User: The target is a PF14213 domain protein from Leptospira, possibly just one domain of the full protein, and the binder is a nanobody.

Target sequence: MNNSVKITFENNFLSSRENGRLKRQEVEKLLNLGNSIEFDISNIRFIAGSYADELFGVLFIKLGGEFRNRISFKVQKKEESASVISTISEALDIRLNINSTNKNPVLSNFP

Starting nanobody: EVQLVESGGGLVQAGGSLRLSCVASGINVAKNFMAWYRQPPGNERDWVATIHGVLVIYADSVKGRFTVSRDNAKNTLYLQMNSLEPEDTATYYCWDDNNKIWGQGTLVTVSS

Folding the sequences together gives this model.
């Protein structure tokens, strides 16, 4: 059964690669049960690039073309989350560039 | 010179579908923070969706009904609107956040 699970962040300063990895393992358990994930990033005021890479960048690679079908993001006010959105987008772009040198054709179809 | 030109608006029945286009020049829509906004009659402009790189983020009111996509070869942003409701009636605008540029808008009217 495909359910959408909303994940919120109680800590509004997200840092360290290890913390990103731990959060990703929590998310992966939910994904392995067949869920889709909605990340509510409304309360995040800062996210380190290393945290964003371990949580979102690694998920992007593992899910490939299914990332946009299974992962979505929620913001309350786009202007307040612009910096966080940019950091996440950059982490995904870095992973996309690494995968294009590894010739992963699934990622070449992203928008 | 940066230009954004929206098109595809019109009159549609509730429950119907419509696809809007935003043709850009002077920028690369694949690289910029791009967004769709809408302005209902007599109201303020509301955010609809943002696209940056591979991320698309939707306002709650349109999630599941609207889809943003991009054609990089045509430098064009699209908004596919399904299951339209009368409250979706608005002038729809394309926005380039990097240059702070609006398009001229395209009117969507959803009749009940």
């Amino acid at each position: 059964m495909n359910n959408s699970v909303k994940i919120t962040f109680e800590n509004n300063f997200l840092s360290s690669r290890e913390n990103g990895r731990l959060k990703r393992q929590e998310v992966e358990k939910l994904l392995n049960l067949g869920n889709s994930i909605e990340f509510d990033i409304s309360n995040i005021r800062f996210i380190a690039g290393s945290y964003a890479d371990e949580l979102f960048g690694v998920l992007f690679i593992k899910l490939g073309g299914e990332f946009r079908n299974r992962i979505s993001f929620k913001v309350q006010k786009k202007e307040e989350s612009a910096s966080v959105i940019s950091t996440i987008s950059e982490a995904l772009d870095i992973r996309l560039n690494i995968n294009s040198t590894n010739k992963n054709p699934v990622l070449s179809n992203f928008p | 010179e940066v230009q954004l030109v929206e098109s595809g608006g019109g009159l549609v029945q509730a429950g119907g579908s419509l696809r809007l286009s935003c043709v850009a020049s002077g920028i690369n829509v694949a690289k910029n923070f791009m967004a769709w906004y809408r302005q209902p009659p007599g109201n303020e402009r509301d955010w609809v969706a943002t696209i940056h790189g591979v991320l698309v983020i939707y306002a709650d009111s349109v999630k599941g009904r609207f889809t943003v996509s991009r054609d990089n070869a045509k430098n064009t942003l699209y908004l596919q609107m399904n299951s339209l409701e009368p409250e979706d009636t608005a002038t729809y605008y394309c926005w380039d956040d990097n240059n702070k540029i609006w398009g001229q808008g395209t009117l969507v009217t959803v009749s009940s």

What is the site like?

Model: It combines helical residues, including Phe60, Arg68, Lys78 and the stretch from Ala82 to Leu96, with strand residues Glu38, Phe73 and Lys74 and nearby loops. The nanobody meets it through CDR2, Phe33 of CDR1 and several framework residues. Numbering runs sequentially along each chain, without an antibody scheme. All structures and binding outcomes here are computed predictions, not measurements.

User: Take the starting design as the current lead. What do Asn28Thr and Val54Ala do to it?

Model: Predicted binding is about the same, so the lead stays. Binder position 28, in CDR1, has no steady contact either way. In CDR2, Val54 packs against target Phe60, Leu92 and Phe110. Alanine loses Phe110 but forms backbone hydrogen bonds to Arg68 and Asp93, which may compensate.

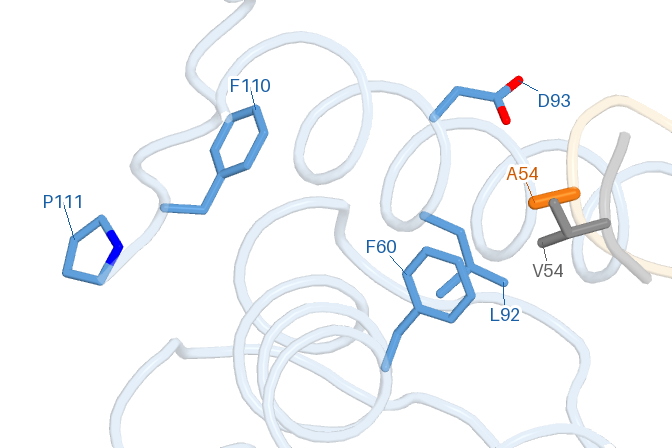
Val54Ala near target Phe60, Leu92 and Asp93, with the old side chain gray, the new one orange and target residues blue. Only one of the repeated predictions is pictured each time, with dashes for its possible hydrogen bonds; the text goes by what most predictions agree on, which may be fewer bonds.

User: What about Phe33Tyr, Leu55Tyr and Ile57Asp?

Model: This mutant ranks far worse, with no reliable pose. In the lead, Phe33 rests on target Ile85, while CDR2 residues Leu55 and Ile57 cover Phe73, Val75, Ile85, Ile88 and Ser89. A bulky tyrosine and a charged aspartate may both suit that largely hydrophobic patch poorly.

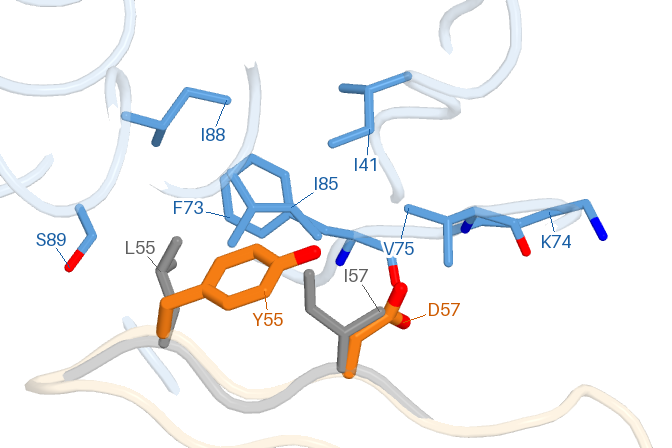
Leu55Tyr and Ile57Asp, overlaid on the lead's pose, near target Phe73, Val75 and Ile88.

User: And Phe33Ser with Asp97Tyr?

Model: The pair is predicted to diminish binding, and the model cannot place the mutant confidently. Serine removes the ring lying on target Ile85. Tyrosine removes a negative charge in CDR3, where Asp97 grazes target Lys78. Either could be responsible.

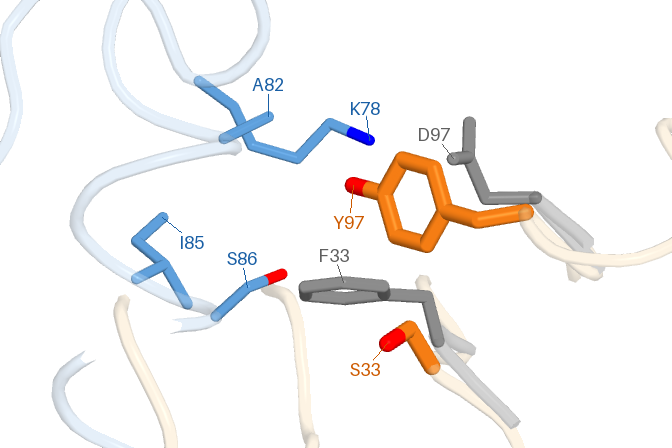
Phe33Ser and Asp97Tyr, overlaid on the lead's pose, near target Lys78 and Ile85.

User: How does His52Val with Asp97Phe fare?

Model: It ranks worse, and its pose is uncertain. His52, in CDR2, hydrogen-bonds to target Ser89 through both side chain and backbone. Valine cannot make the side-chain bond, and phenylalanine removes the acid near Lys78, so lost polar pairing is a possible cause.

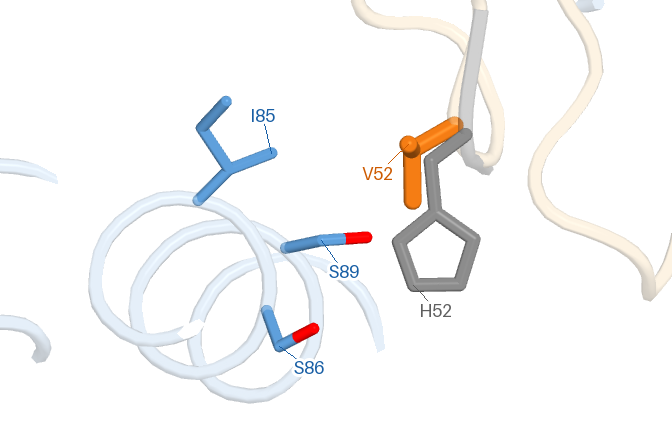
His52Val, overlaid on the lead's pose, near target Ile85, Ser86 and Ser89.

User: Suppose the substitutions are Phe33Tyr, Leu55Phe and Ile57Leu.

Model: Predicted binding is weaker, and no dependable pose emerges. Positions 55 and 57 stay hydrophobic but change shape, and position 33 gains a hydroxyl beside target Ile85. The patch around target Phe73 may need a particular fit, although this mutant isolates none of the substitutions.

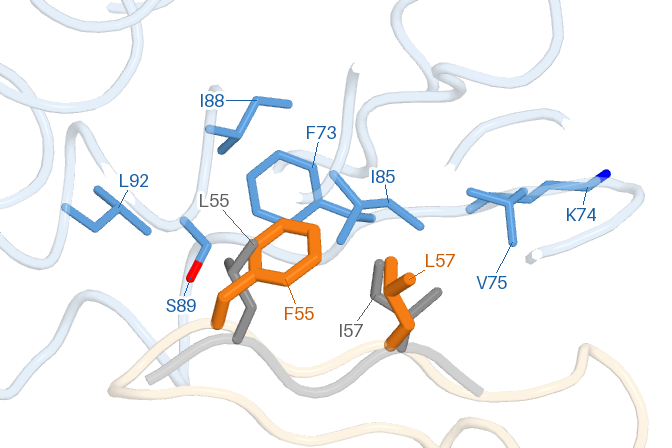
Leu55Phe and Ile57Leu near target Phe73, Val75, Ile85 and Ile88.

User: What happens with Phe33Trp, His52Arg and Val54Ala?

Model: The mutant ranks about level with the lead and is not kept. Trp33 packs on target Ile85 and Ser89, Arg52 trades the histidine's Ser89 bonds for a salt bridge to Asp93, and Ala54 touches Phe67 instead of Leu92. The pose shifts, bringing binder Val56 against target Arg68 and Phe73, and Tyr58 against Ser72. Binder Leu55 leaves Ile88, however, and Lys63 loses its salt bridge to target Glu38. Gains and losses seem to cancel.

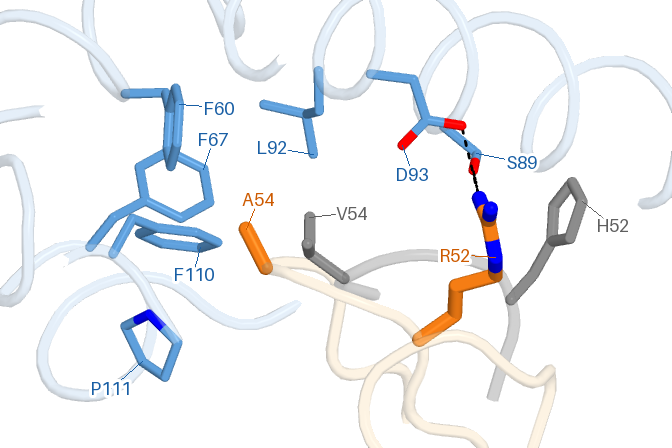
Val54Ala and His52Arg near target Phe60, Phe67, Ser89 and Asp93.

User: What does Leu55Val do alone?

Model: By the model, it makes the nanobody less likely to bind. Leucine reaches target Phe73, Ile88 and Ser89, whereas the valine mutant has no trustworthy pose. Valine is shorter and branches nearer the backbone, which suggests that leucine's shape matters as well as its hydrophobicity.

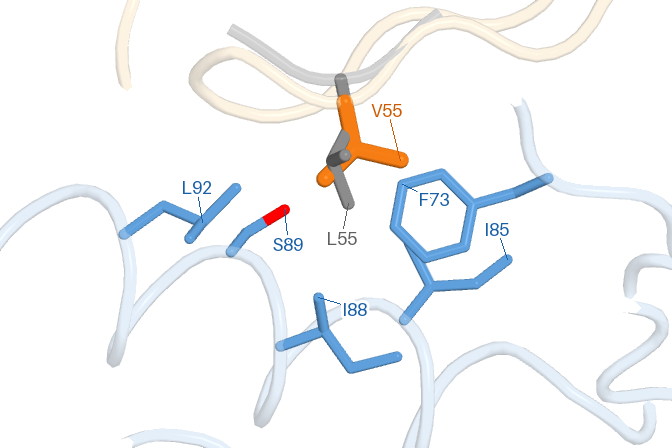
Leu55Val near target Phe73, Ile88 and Ser89.

User: How about Thr50Lys, Gly53Asn and Leu55Arg, all in CDR2?

Model: The combination is computed to be unfavorable, leaving the pose unresolved. Thr50 packs on target Lys78, so a lysine there could repel it. Arginine brings charge to leucine's hydrophobic seat, and asparagine adds bulk where Gly53 skims target Ser89, Asp93 and Pro111. Any of these could contribute.

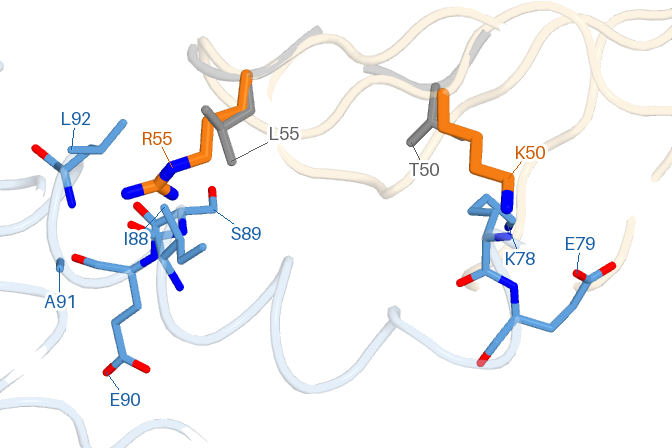
Leu55Arg and Thr50Lys, overlaid on the lead's pose, near target Lys78, Ile88 and Ser89.

User: And His52Leu, Gly53Pro and Asp97Phe?

Model: That mutant ranks worse, without a convincing pose. Leucine cannot keep histidine's side-chain bond to target Ser89, proline restricts a flexible point in CDR2, and phenylalanine removes the charge near Lys78. Their effects cannot be separated.

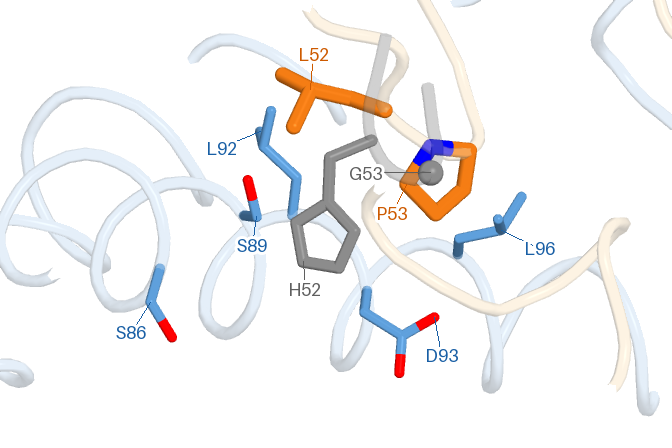
His52Leu and Gly53Pro near target Ser86, Ser89 and Asp93.

User: What comes of Phe33Ser, Val54Trp and Val56Ile?

Model: Together they are predicted to boost binding, and this mutant becomes the current lead. Trp54 keeps target Phe60 and Phe110, reaches Leu96 instead of Leu92, and makes a backbone hydrogen bond to Arg68. Ile56 packs on Arg68, where valine had no steady contact. Ser33 gives up Ile85, which binder Leu55 now touches, and His52 loses its side-chain bond to Ser89. Added CDR2 packing may outweigh the losses, but no single substitution can take the credit.

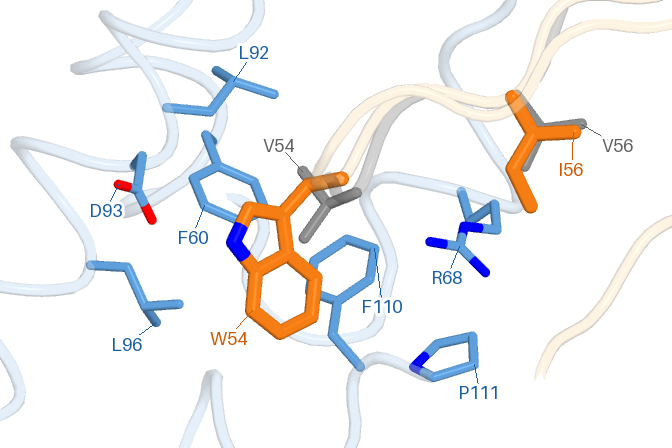
Val54Trp and Val56Ile near target Phe60, Arg68, Leu96 and Phe110.

User: On that lead, what do His52Arg and Leu55His do?

Model: Predicted binding is much weaker, with no settled pose. His52 lies along target Ile85, Ser86 and Ser89, and Leu55 contacts Phe73, Ile85, Ile88, Ser89 and Leu92. Since Arg52 is tolerated in an earlier combination, the polar histidine on this hydrophobic surface is the likelier culprit.

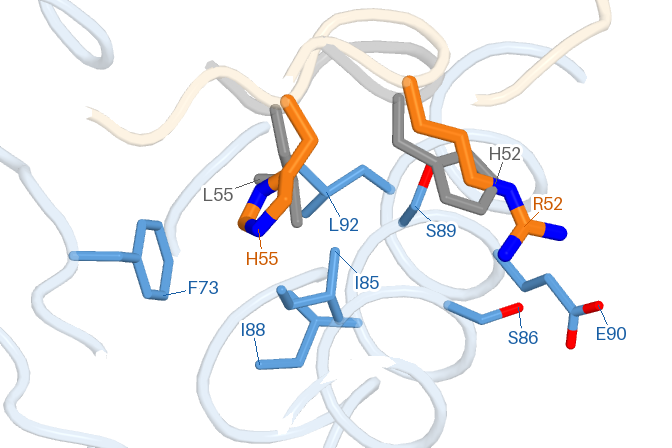
Leu55His and His52Arg, overlaid on the lead's pose, near target Phe73, Ile88 and Ser89.

User: What about Leu55Pro with Ile56Asn?

Model: The pair is computed to be strongly unfavorable, and the mutant's placement is unreliable. Proline lacks leucine's reach toward target Phe73 and Ile88 and may distort the loop. Asparagine puts a polar group where isoleucine packs against Arg68.

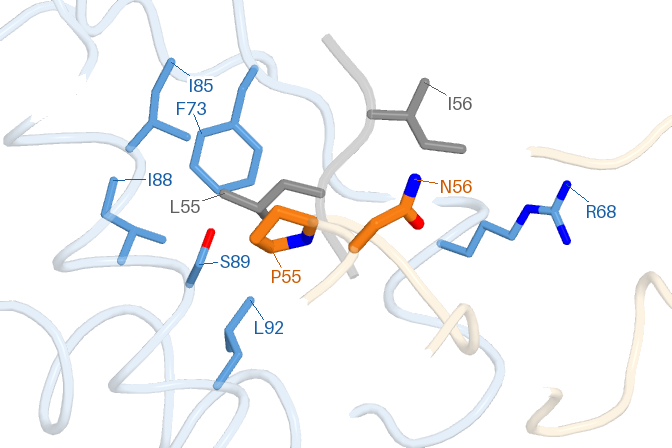
Leu55Pro and Ile56Asn near target Arg68, Phe73 and Ile88.

User: How do Thr50Ile and Asp97Glu compare?

Model: This mutant ranks better and takes over as the current lead. Ile50 packs on target Lys78 as threonine does, and Glu97 retains the salt bridge that Asp97 makes to it in the previous lead. Binder Lys63 gains a hydrogen bond to the backbone of target Phe73. The contacts change too little to explain much, though isoleucine may suit the lysine's hydrocarbon stem and glutamate may reach its charged tip more easily.

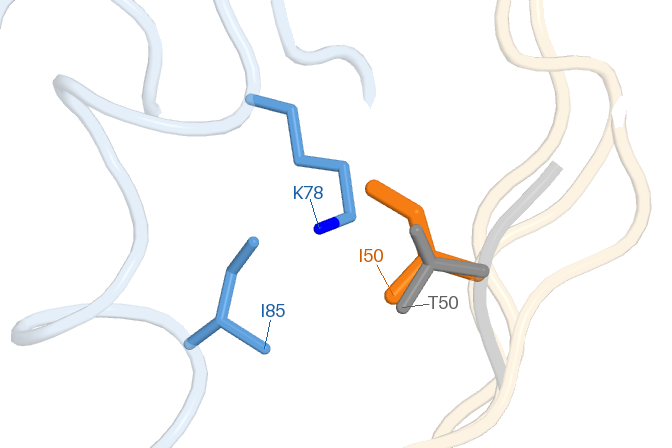
Thr50Ile near target Lys78 and Ile85.

User: And Ser33Gln by itself?

Model: Predicted binding is far stronger, making this the current lead. Serine has no steady contact, whereas glutamine hydrogen-bonds to target Lys78 and the backbone of Ala82, and packs against both and Ile85. Binder Ala35 and Tyr37 also close on Lys78, and Trp47 bonds to the backbone of target Gln76, although Lys63 loses its bond to Phe73. Glutamine seems to combine the length to span this gap with an amide suited to its polar partners.

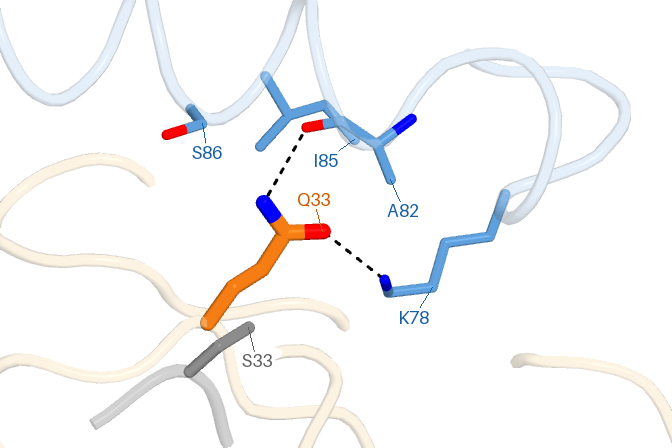
Ser33Gln near target Lys78, Ala82 and Ile85.

User: What does Ile57Thr do?

Model: It is predicted to diminish binding, so it is dropped. Threonine still touches target Phe73 and Val75 and adds a hydrogen bond to the Phe73 backbone, but it loses Ile85. Binder Leu55 also loses Ser89. The new bond apparently does not repay the lost packing.

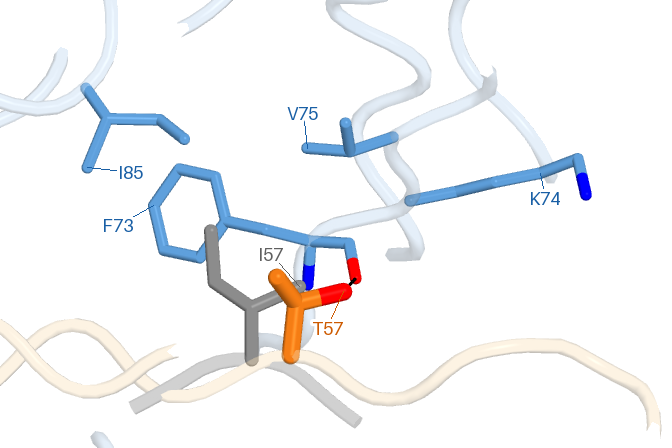
Ile57Thr near target Phe73, Val75 and Ile85.

User: What if position 56 reverts, with Ile56Val?

Model: The ranking hardly moves, and the lead is retained. Isoleucine packs on target Arg68 while valine only brushes it, so this contact appears to add little.

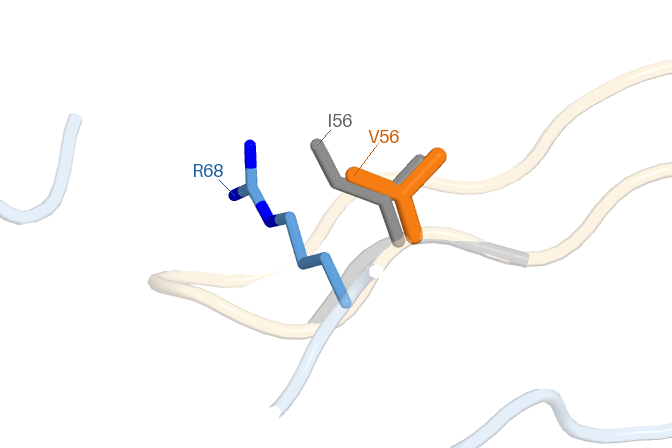
Ile56Val beside target Arg68.

User: How does Leu55Trp with Ile57Val fare?

Model: By the model, it is much less likely to bind, and no clear pose is found. Tryptophan may be too large for leucine's place among target Phe73, Ile85 and Ile88, while valine shortens the side chain covering Val75 and Ile85.

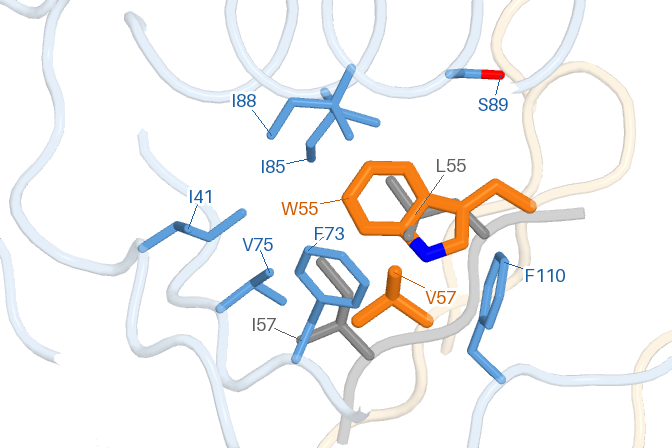
Leu55Trp and Ile57Val near target Phe73, Val75, Ile85 and Ile88.

User: And Trp54Phe with Ile56Val?

Model: Predicted binding is essentially unchanged, so the lead stands. Phe54 keeps target Phe60, Leu96 and the backbone bond to Arg68, while losing tryptophan's packing on Arg68 and Pro111. Val56 again only skims Arg68. The smaller ring seems sufficient.

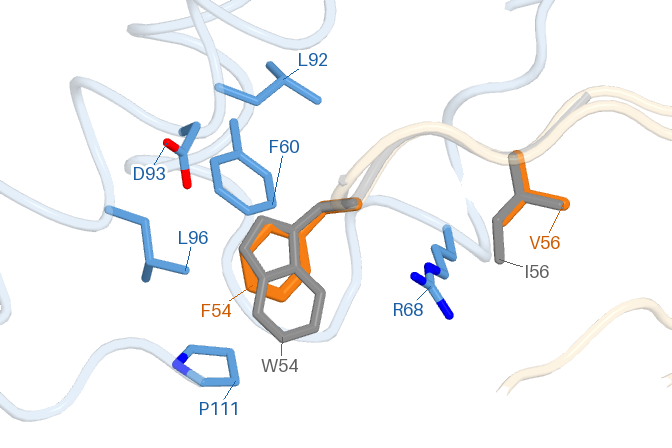
Trp54Phe and Ile56Val near target Phe60, Arg68 and Leu96.

User: Which design is best overall?

Model: The lead reached with Ser33Gln ranks far better than the start and has a confidently modelled interface. Relative to the start, it carries Phe33Gln, Thr50Ile, Val54Trp, Val56Ile and Asp97Glu.

Its sequence: EVQLVESGGGLVQAGGSLRLSCVASGINVAKNQMAWYRQPPGNERDWVAIIHGWLIIYADSVKGRFTVSRDNAKNTLYLQMNSLEPEDTATYYCWDENNKIWGQGTLVTVSS

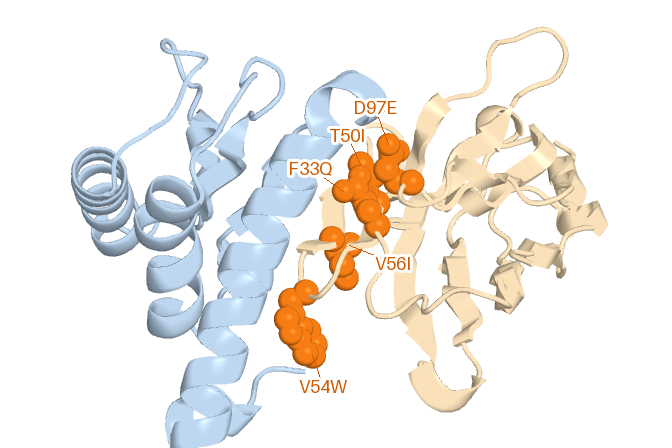
The whole final complex, with the target pale blue, the binder pale orange and side chains that differ from the start as orange spheres.

User: What does this target want from a binder?

Model: The predictions favor surrounding target Lys78 with both packing and polar partners. Binder Gln33 is the best-supported choice, with Ile50 and Glu97 favorable as a pair and Ala35, Tyr37 and Trp47 completing the enclosure. Mutants with lysine at 50 or an aromatic residue at 97 rank worse, though always alongside other substitutions.

The predictions also favor binder Leu55 and Ile57 on the hydrophobic patch of target Phe73, Val75, Ile85 and Ile88. Every mutant replacing either ranks worse, with Leu55Val and Ile57Thr showing this alone, so smaller, bulkier or polar side chains there are best avoided.

Binder His52 and Gly53 are reasonable to keep beside target Ser89, as are framework Asp60 and Lys63, which form salt bridges to target Lys74 and Glu38. There is more freedom near target Phe60 and Arg68, where tryptophan or phenylalanine at binder position 54, and isoleucine or valine at 56, give similar predicted binding.